Antibody side chains at a YopX domain surface

The target, a YopX protein domain-containing protein from Aliiroseovarius, posed a problem of mixed chemistry. Its strands displayed aromatic and aliphatic side chains among polar ones, with charged loops nearby, so a binder had to cover greasy surface without stranding polar groups. All structures here were computed, and every verdict on binding came from a prediction, with nothing measured.

Target sequence: MQVSLSKIINSSTFECSLGSFSAQLIGAKSYNVGDFFELDTTEVFERDLNLFQSVDEPGIIWDGERNWLTGILENILDRDTAILRIHDSQLLFEYSGSLVGFKDLPVSLMAMRLQLFPIEY

Starting antibody Fv: VH: QVQLQESGPGLVKPSQTLSLSCTVSGGSISDSKYQWSWIRQYPGKGLEWIGYIYNEEHTLYNPSLKSRITISQHTSENQFSLKLNSVTVADTAVYYCARRVLGTIPGPRLDIWGQGTMVTVSS VL: QSVLTQPPSASGSPGQSVTISCTGTSSDVEYIYFISWYQHHPGKAPKLIISEVSKRPSGVPDRFSGSKSGNTASLTVSGLQAEDEAEYYCSSFLDGNIAVFGGGTKLTVL

Predicted starting complex, target first:
């Protein structure tokens, strides 16, 4: 999911138009407010990602321990891969749990780990 | 203020379908903040979650029971129901309906329960 | 088969404190984050007493408290009273939104 940084709070905490999040910047050289990145999830450990039915506003919230990505579970591409739509943005993610019962529902994806990758031109 | 009450037969014969209703009073079954759940308790054993319905059409069932369960919402009566097909003596339990509160921090927050109804499966 | 293990019984005298444990059988710490606790007097509706590990719903006395350490959540009942004699269940999610319950703990007030 492409994001533009609207604020750099500290070395691991950022803001974009969808809200605030914590992420590891991968391959960082230098960065500024307004730069574009690919925001992505990772499931290195079992339960790094958790999916829940939610009634919250679409967006991203960093709660101090976890990232909460809230939107509509739009497409299930296969058993382990889906698209989360957050307003006009789409996140492609892999998930080790079951997705089938949540298609087209509002959900929150709880992510322990997010990564930012520089976008190559 | 919101109350849930189970109703249905106390005795069901093996191989028949168990049918239970839950009536919601003091609130609306159509409120999108809530899931409507069924839970049962075996004699001398713990609680088992059966499943829920959300927004009339979205259901999730306990995988061990999925092939035998139907949960339905009856909005005009402010009720939801459980059907359990092909019952055996192992389905003898107290059946509860319960409301789950949805929110940002998830958890099985079953904040309002019915009193329970005893169902015996016997010849 | 339960992914949440509770002791089958606990006891204490009036005015004492009793702690009931709920331990996940998997190394998944997230079960502990989502723990809720229910009090059940036989013949009555179960009652939610703790959610989100340690939060009390409105109307629950502050002598009920919850905590976590590692893969174990704990319910503590302080200032034990006769009406606290009940069954206590922990609950969490397994695999998305599938709810699970612990085996339950019968608390006896001596």

Binder residues carry HC (heavy chain) or LC (light chain), and unprefixed residues are the target's. Numbering is sequential along each chain. The starting design served as the first lead.

The first variant combined HC Q35N and HC L102H. HC Q35, in CDR-H1, had hydrogen-bonded to Q53, and HC L102, in CDR-H3, had packed against Q53 and V55. The pair was a predicted setback. No reliable pose emerged. The shorter amide may have fallen short of Q53, or histidine may have suited the leucine's place poorly.

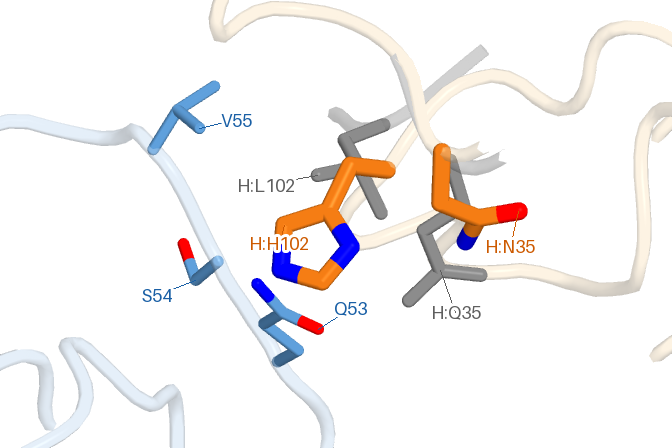
HC Q35N and HC L102H near Q53, S54 and V55, laid onto the earlier pose, with old side chains gray, new ones orange and target residues blue. Here and below, any dashes link polar atoms that lie close in one sampled model; a bond that most other predictions lack is treated as absent in the text.

HC Y52R and HC Y54L replaced two CDR-H2 tyrosines, the first grazing Q53 and F102, the second resting on Q53. Following these edits, predicted binding was reduced. The complex could not be modelled with confidence, leaving lost ring surface and added charge as possible causes.

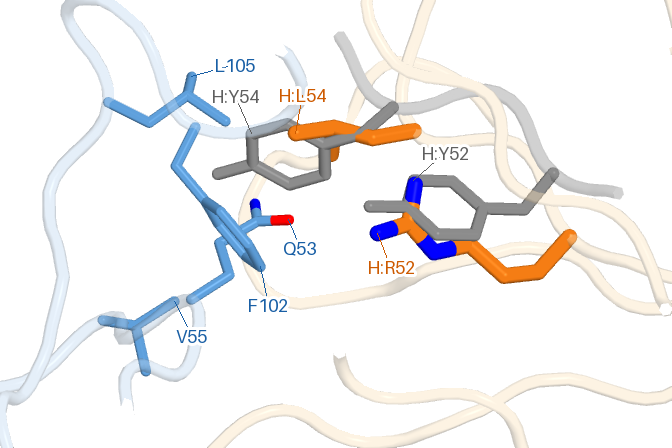
HC Y52R and HC Y54L beside Q53, V55, F102 and L105.

LC F93K changed a CDR-L3 phenylalanine that had packed against F52. What this did to modelled binding was weaken it. The pose was uncertain, but a charged, flexible lysine was probably a poor substitute for a ring against an aromatic partner.

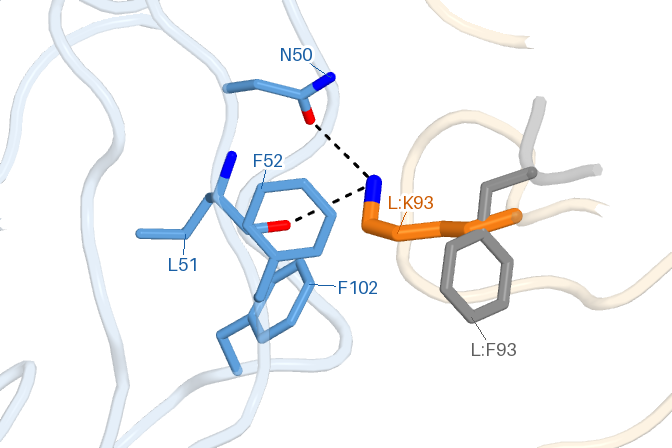
LC F93K with N50, L51, F52 and F102.

LC G96Q added a side chain in CDR-L3, where glycine had only brushed L51 and F52. This variant was predicted to associate far more readily and became the current lead. The glutamine merely grazed S98, but contacts shifted elsewhere. HC T104 exchanged its hydrogen bonds to D56 for a backbone bond to S108, and HC L102 left V55. LC Y33 gained a hydrogen bond to E65, and LC N97 one to the Q53 backbone. The benefit probably came from this reseating, perhaps because replacing glycine restricted the loop.

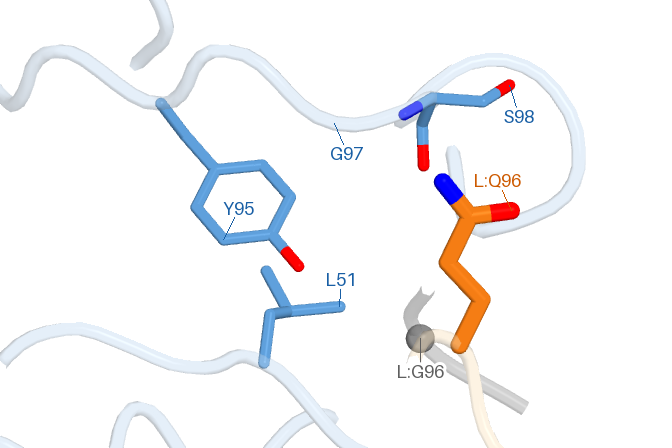
LC G96Q with L51, Y95, G97 and S98.

HC T104D altered the CDR-H3 threonine that now lay against T70 and bonded through its backbone to S108. In summary, it was a computed setback. The aspartate made a backbone hydrogen bond to D56, bringing two negative charges close together, while the bonds from HC G103 to S54 and LC Y33 to R66 disappeared. Repulsion and lost packing on T70 were likely costs.

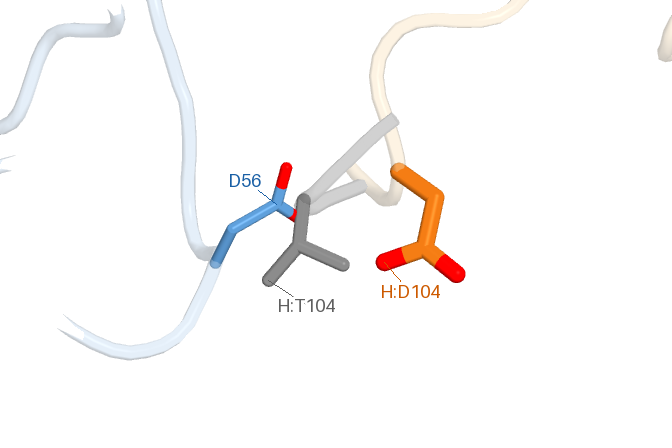
HC T104D near D56, with the old binder laid onto the new pose.

HC G103T was paired with LC Y33W. The CDR-H3 glycine had bonded through its backbone to S54, and the CDR-L1 tyrosine had packed against and hydrogen-bonded to E65 and R66. Following the edits, predicted binding was enhanced, and both were carried forward. Threonine kept the S54 bond, while tryptophan retained only the packing on R66. These contacts did not explain the gain, and neither edit could be credited alone.

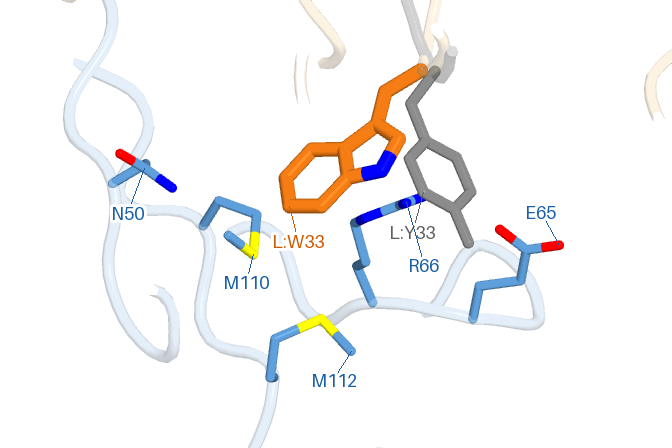
LC Y33W with N50, E65, R66, M110 and M112.

LC W33Y restored the tyrosine where tryptophan had leaned on R66, and LC F34L replaced the neighboring ring, which had packed against W68. Together they improved modelled binding, and this variant became the current lead. Tyrosine now touched R66 and W68, and leucine reached both F52 and W68. The smaller pair plausibly fitted more closely around the target's aromatics, though their contributions were not separated.

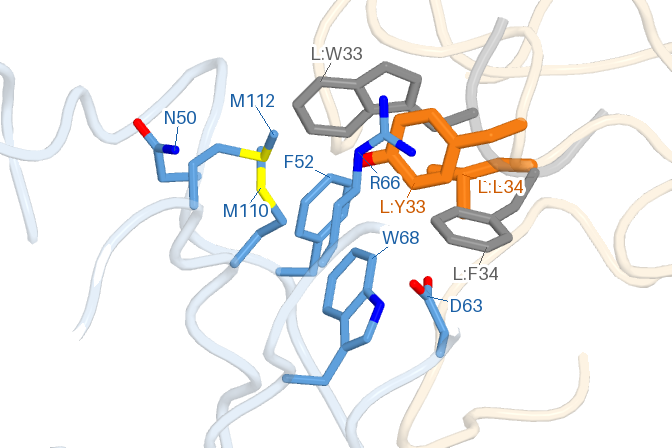
LC W33Y and LC F34L among N50, F52, D63, R66, W68, M110 and M112.

HC L102F came with LC D95R. The leucine had been packing on Q53 and S54, while the CDR-L3 aspartate had no lasting target contact. The variant was predicted to associate far less readily than the current lead. With no trustworthy pose, crowding by the ring and disruption from the charge reversal both remained possible.

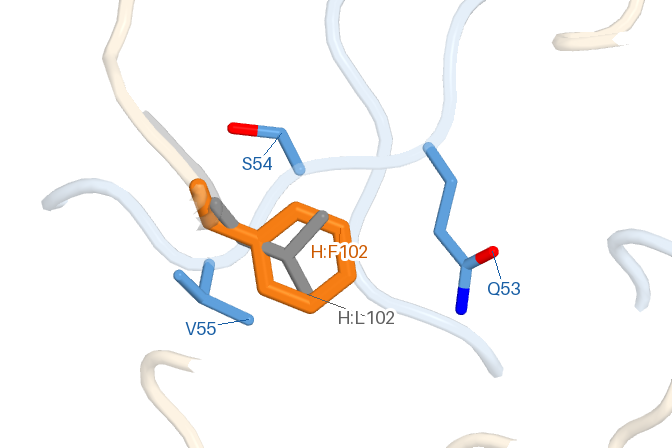
HC L102F beside Q53, S54 and V55.

LC L34K and LC N97S changed the leucine lying against F52 and W68 and the CDR-L3 asparagine lying against F102. The predicted result was a large setback. Lysine found no stable partner, and serine bonded to the Q53 backbone in place of the F102 contact. HC T104 also left T70, and HC H58 lost its bond to the G101 backbone. New contacts elsewhere apparently could not repay the lost packing.

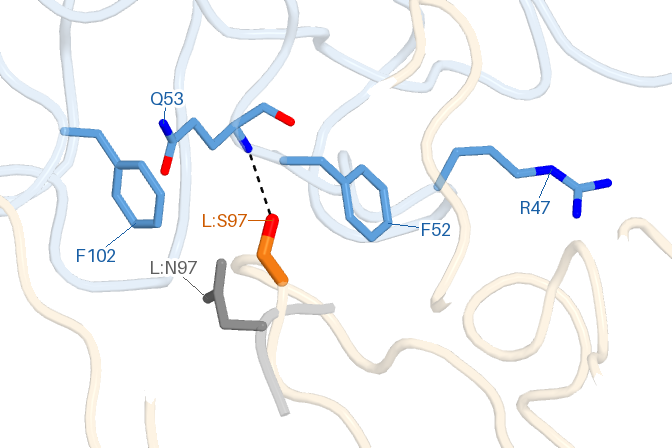
LC N97S with R47, F52, Q53 and F102.

HC L102I and LC L34R replaced two leucines, the former on Q53 and S54, the latter on F52 and W68. Following this pair, computed binding was reduced. Isoleucine kept both contacts and added V55, whereas arginine, like lysine before it, made no consistent contact. That pointed to a charge at the aromatic patch as the likelier cost, although neither edit was tested alone.

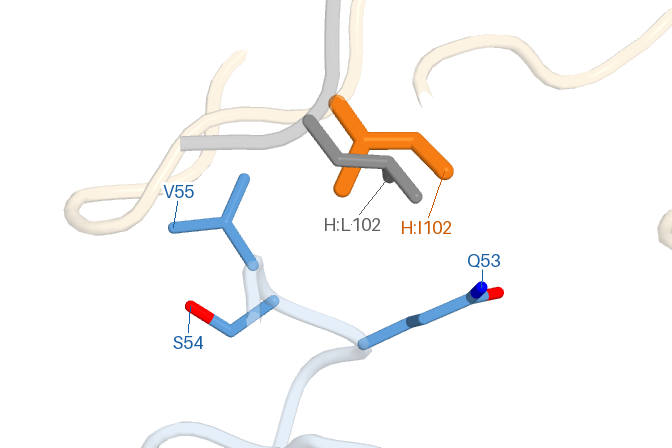
HC L102I against Q53, S54 and V55.

HC L102S and LC N97D edited the leucine on Q53 and S54 and the asparagine on F102. Their effect on predicted binding was to reduce it sharply. Serine hydrogen-bonded to the Q53 backbone and made a backbone-to-backbone bond with V55. Aspartate packed on F52 and Q53 and also bonded to the Q53 backbone, while HC T104 lost T70. The new bonds probably did not offset removing a hydrophobic side chain and setting a charge beside F52.

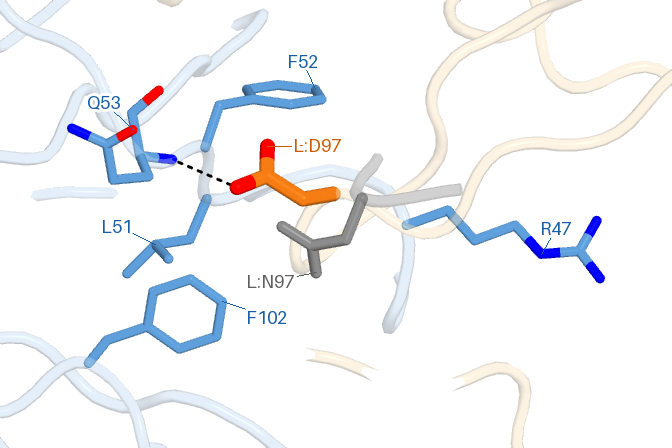
LC N97D with R47, L51, F52, Q53 and F102.

HC H58Y was combined with HC T103G. The CDR-H2 histidine had packed on L105 and bonded to the G101 backbone, and the threonine's backbone had bonded to S54. The variant was predicted to associate about as readily as the current lead, which was retained. Tyrosine kept L105 but lost the G101 bond, glycine kept the S54 bond, and LC K68 came near the like-charged R66. Both positions seemed tolerant, unless opposing effects cancelled.

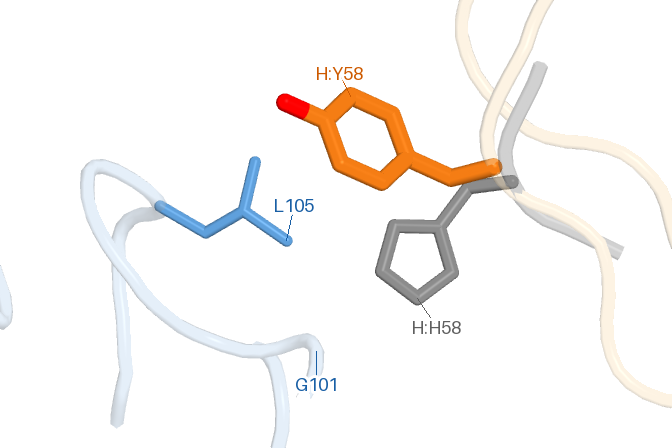
HC H58Y beside G101 and L105.

HC L102H and HC P106L changed two CDR-H3 residues, the leucine on Q53 and S54 and the proline on F52 and W68. In the prediction, this was a major setback. The binder adopted a different pose, with histidine on V55 and the new leucine making no dependable contact. Proline's compact ring may have both shaped the loop and fitted the aromatics, but histidine could share the blame.

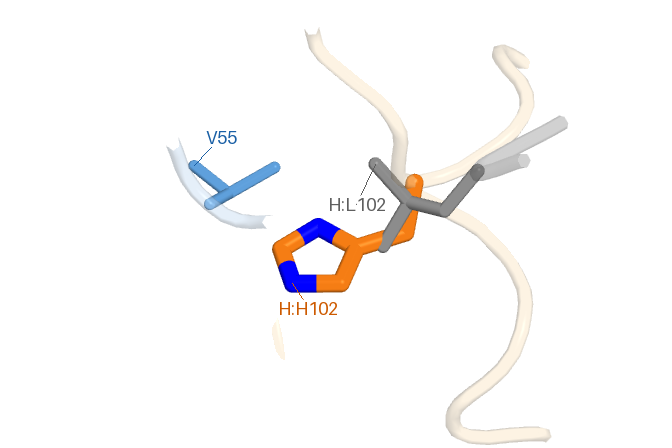
HC L102H near V55, with the old binder laid onto the new pose.

HC T104V swapped a hydroxyl for a methyl in the residue that packed on T70 and bonded through its backbone to S108. Following the edit, predicted binding was essentially unaltered, and threonine stayed in the current lead. Valine preserved both contacts and added I61. The hydroxyl therefore looked dispensable, and the earlier aspartate had probably suffered from its charge and different shape.

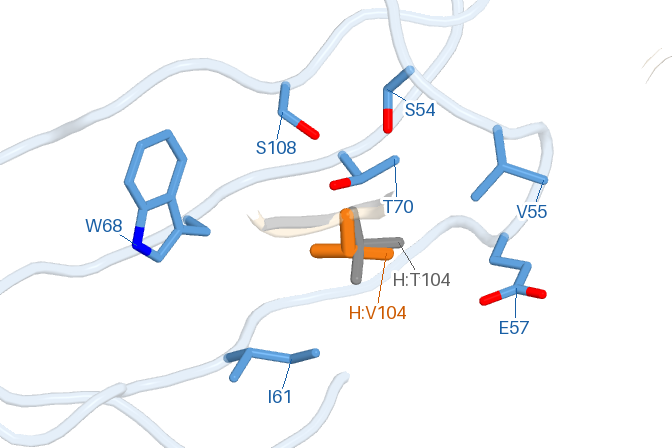
HC T104V among S54, V55, E57, I61, W68, T70 and S108.

HC Y54P replaced the CDR-H2 tyrosine that packed on Q53 and L105. What it did to modelled binding was reduce it greatly. Proline only skimmed Q53 and no longer reached L105. Losing the broad ring was the likely reason, consistent with the earlier variant carrying leucine here, although proline may also have distorted the loop.

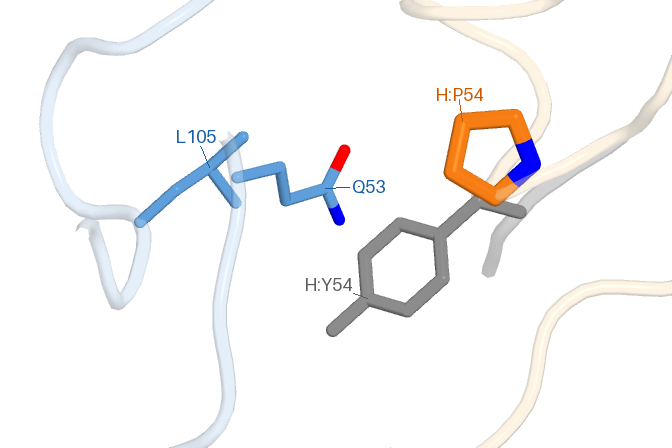
HC Y54P with Q53 and L105.

The best design overall was the lead established by LC W33Y and LC F34L. It differed from the start by HC G103T, LC F34L and LC G96Q, and was predicted to bind far better, with a confidently modelled interface.

Final design: VH: QVQLQESGPGLVKPSQTLSLSCTVSGGSISDSKYQWSWIRQYPGKGLEWIGYIYNEEHTLYNPSLKSRITISQHTSENQFSLKLNSVTVADTAVYYCARRVLTTIPGPRLDIWGQGTMVTVSS VL: QSVLTQPPSASGSPGQSVTISCTGTSSDVEYIYLISWYQHHPGKAPKLIISEVSKRPSGVPDRFSGSKSGNTASLTVSGLQAEDEAEYYCSSFLDQNIAVFGGGTKLTVL

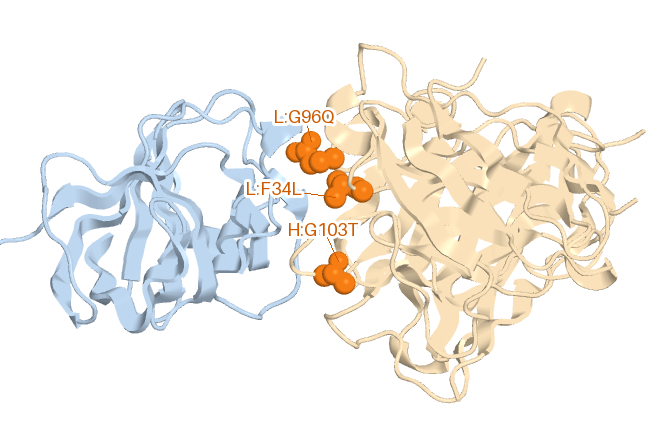
The whole final complex, with the target pale blue, the binder pale orange and side chains differing from the start as orange spheres.

The predictions favored uncharged packing around F52 and W68. HC P106 and LC L34 touched both, LC Y31 and LC F93 met F52, and HC I105 and LC Y33 met W68. Glutamine at LC 96, which ended up against L51 and F52, gave the clearest single-edit gain. Around Q53, the favored arrangement was a hydrogen bond from HC Q35, an aromatic ring at HC 54 that also reached L105, and leucine at HC 102, though edits to HC 35 and HC 102 were never isolated. LC N97 covered F102, and framework LC K68 formed a salt bridge with E65.

HC 103 and HC 104 hydrogen-bonded to S54 and S108 through their backbones and allowed some latitude, with threonine or valine suiting HC 104. The predictions argued against positive charge at LC 93, aspartate at HC 104 and proline at HC 54. From paired edits, they also cautioned against positive charge at LC 34, replacing HC P106, and trading established packing for extra hydrogen bonds.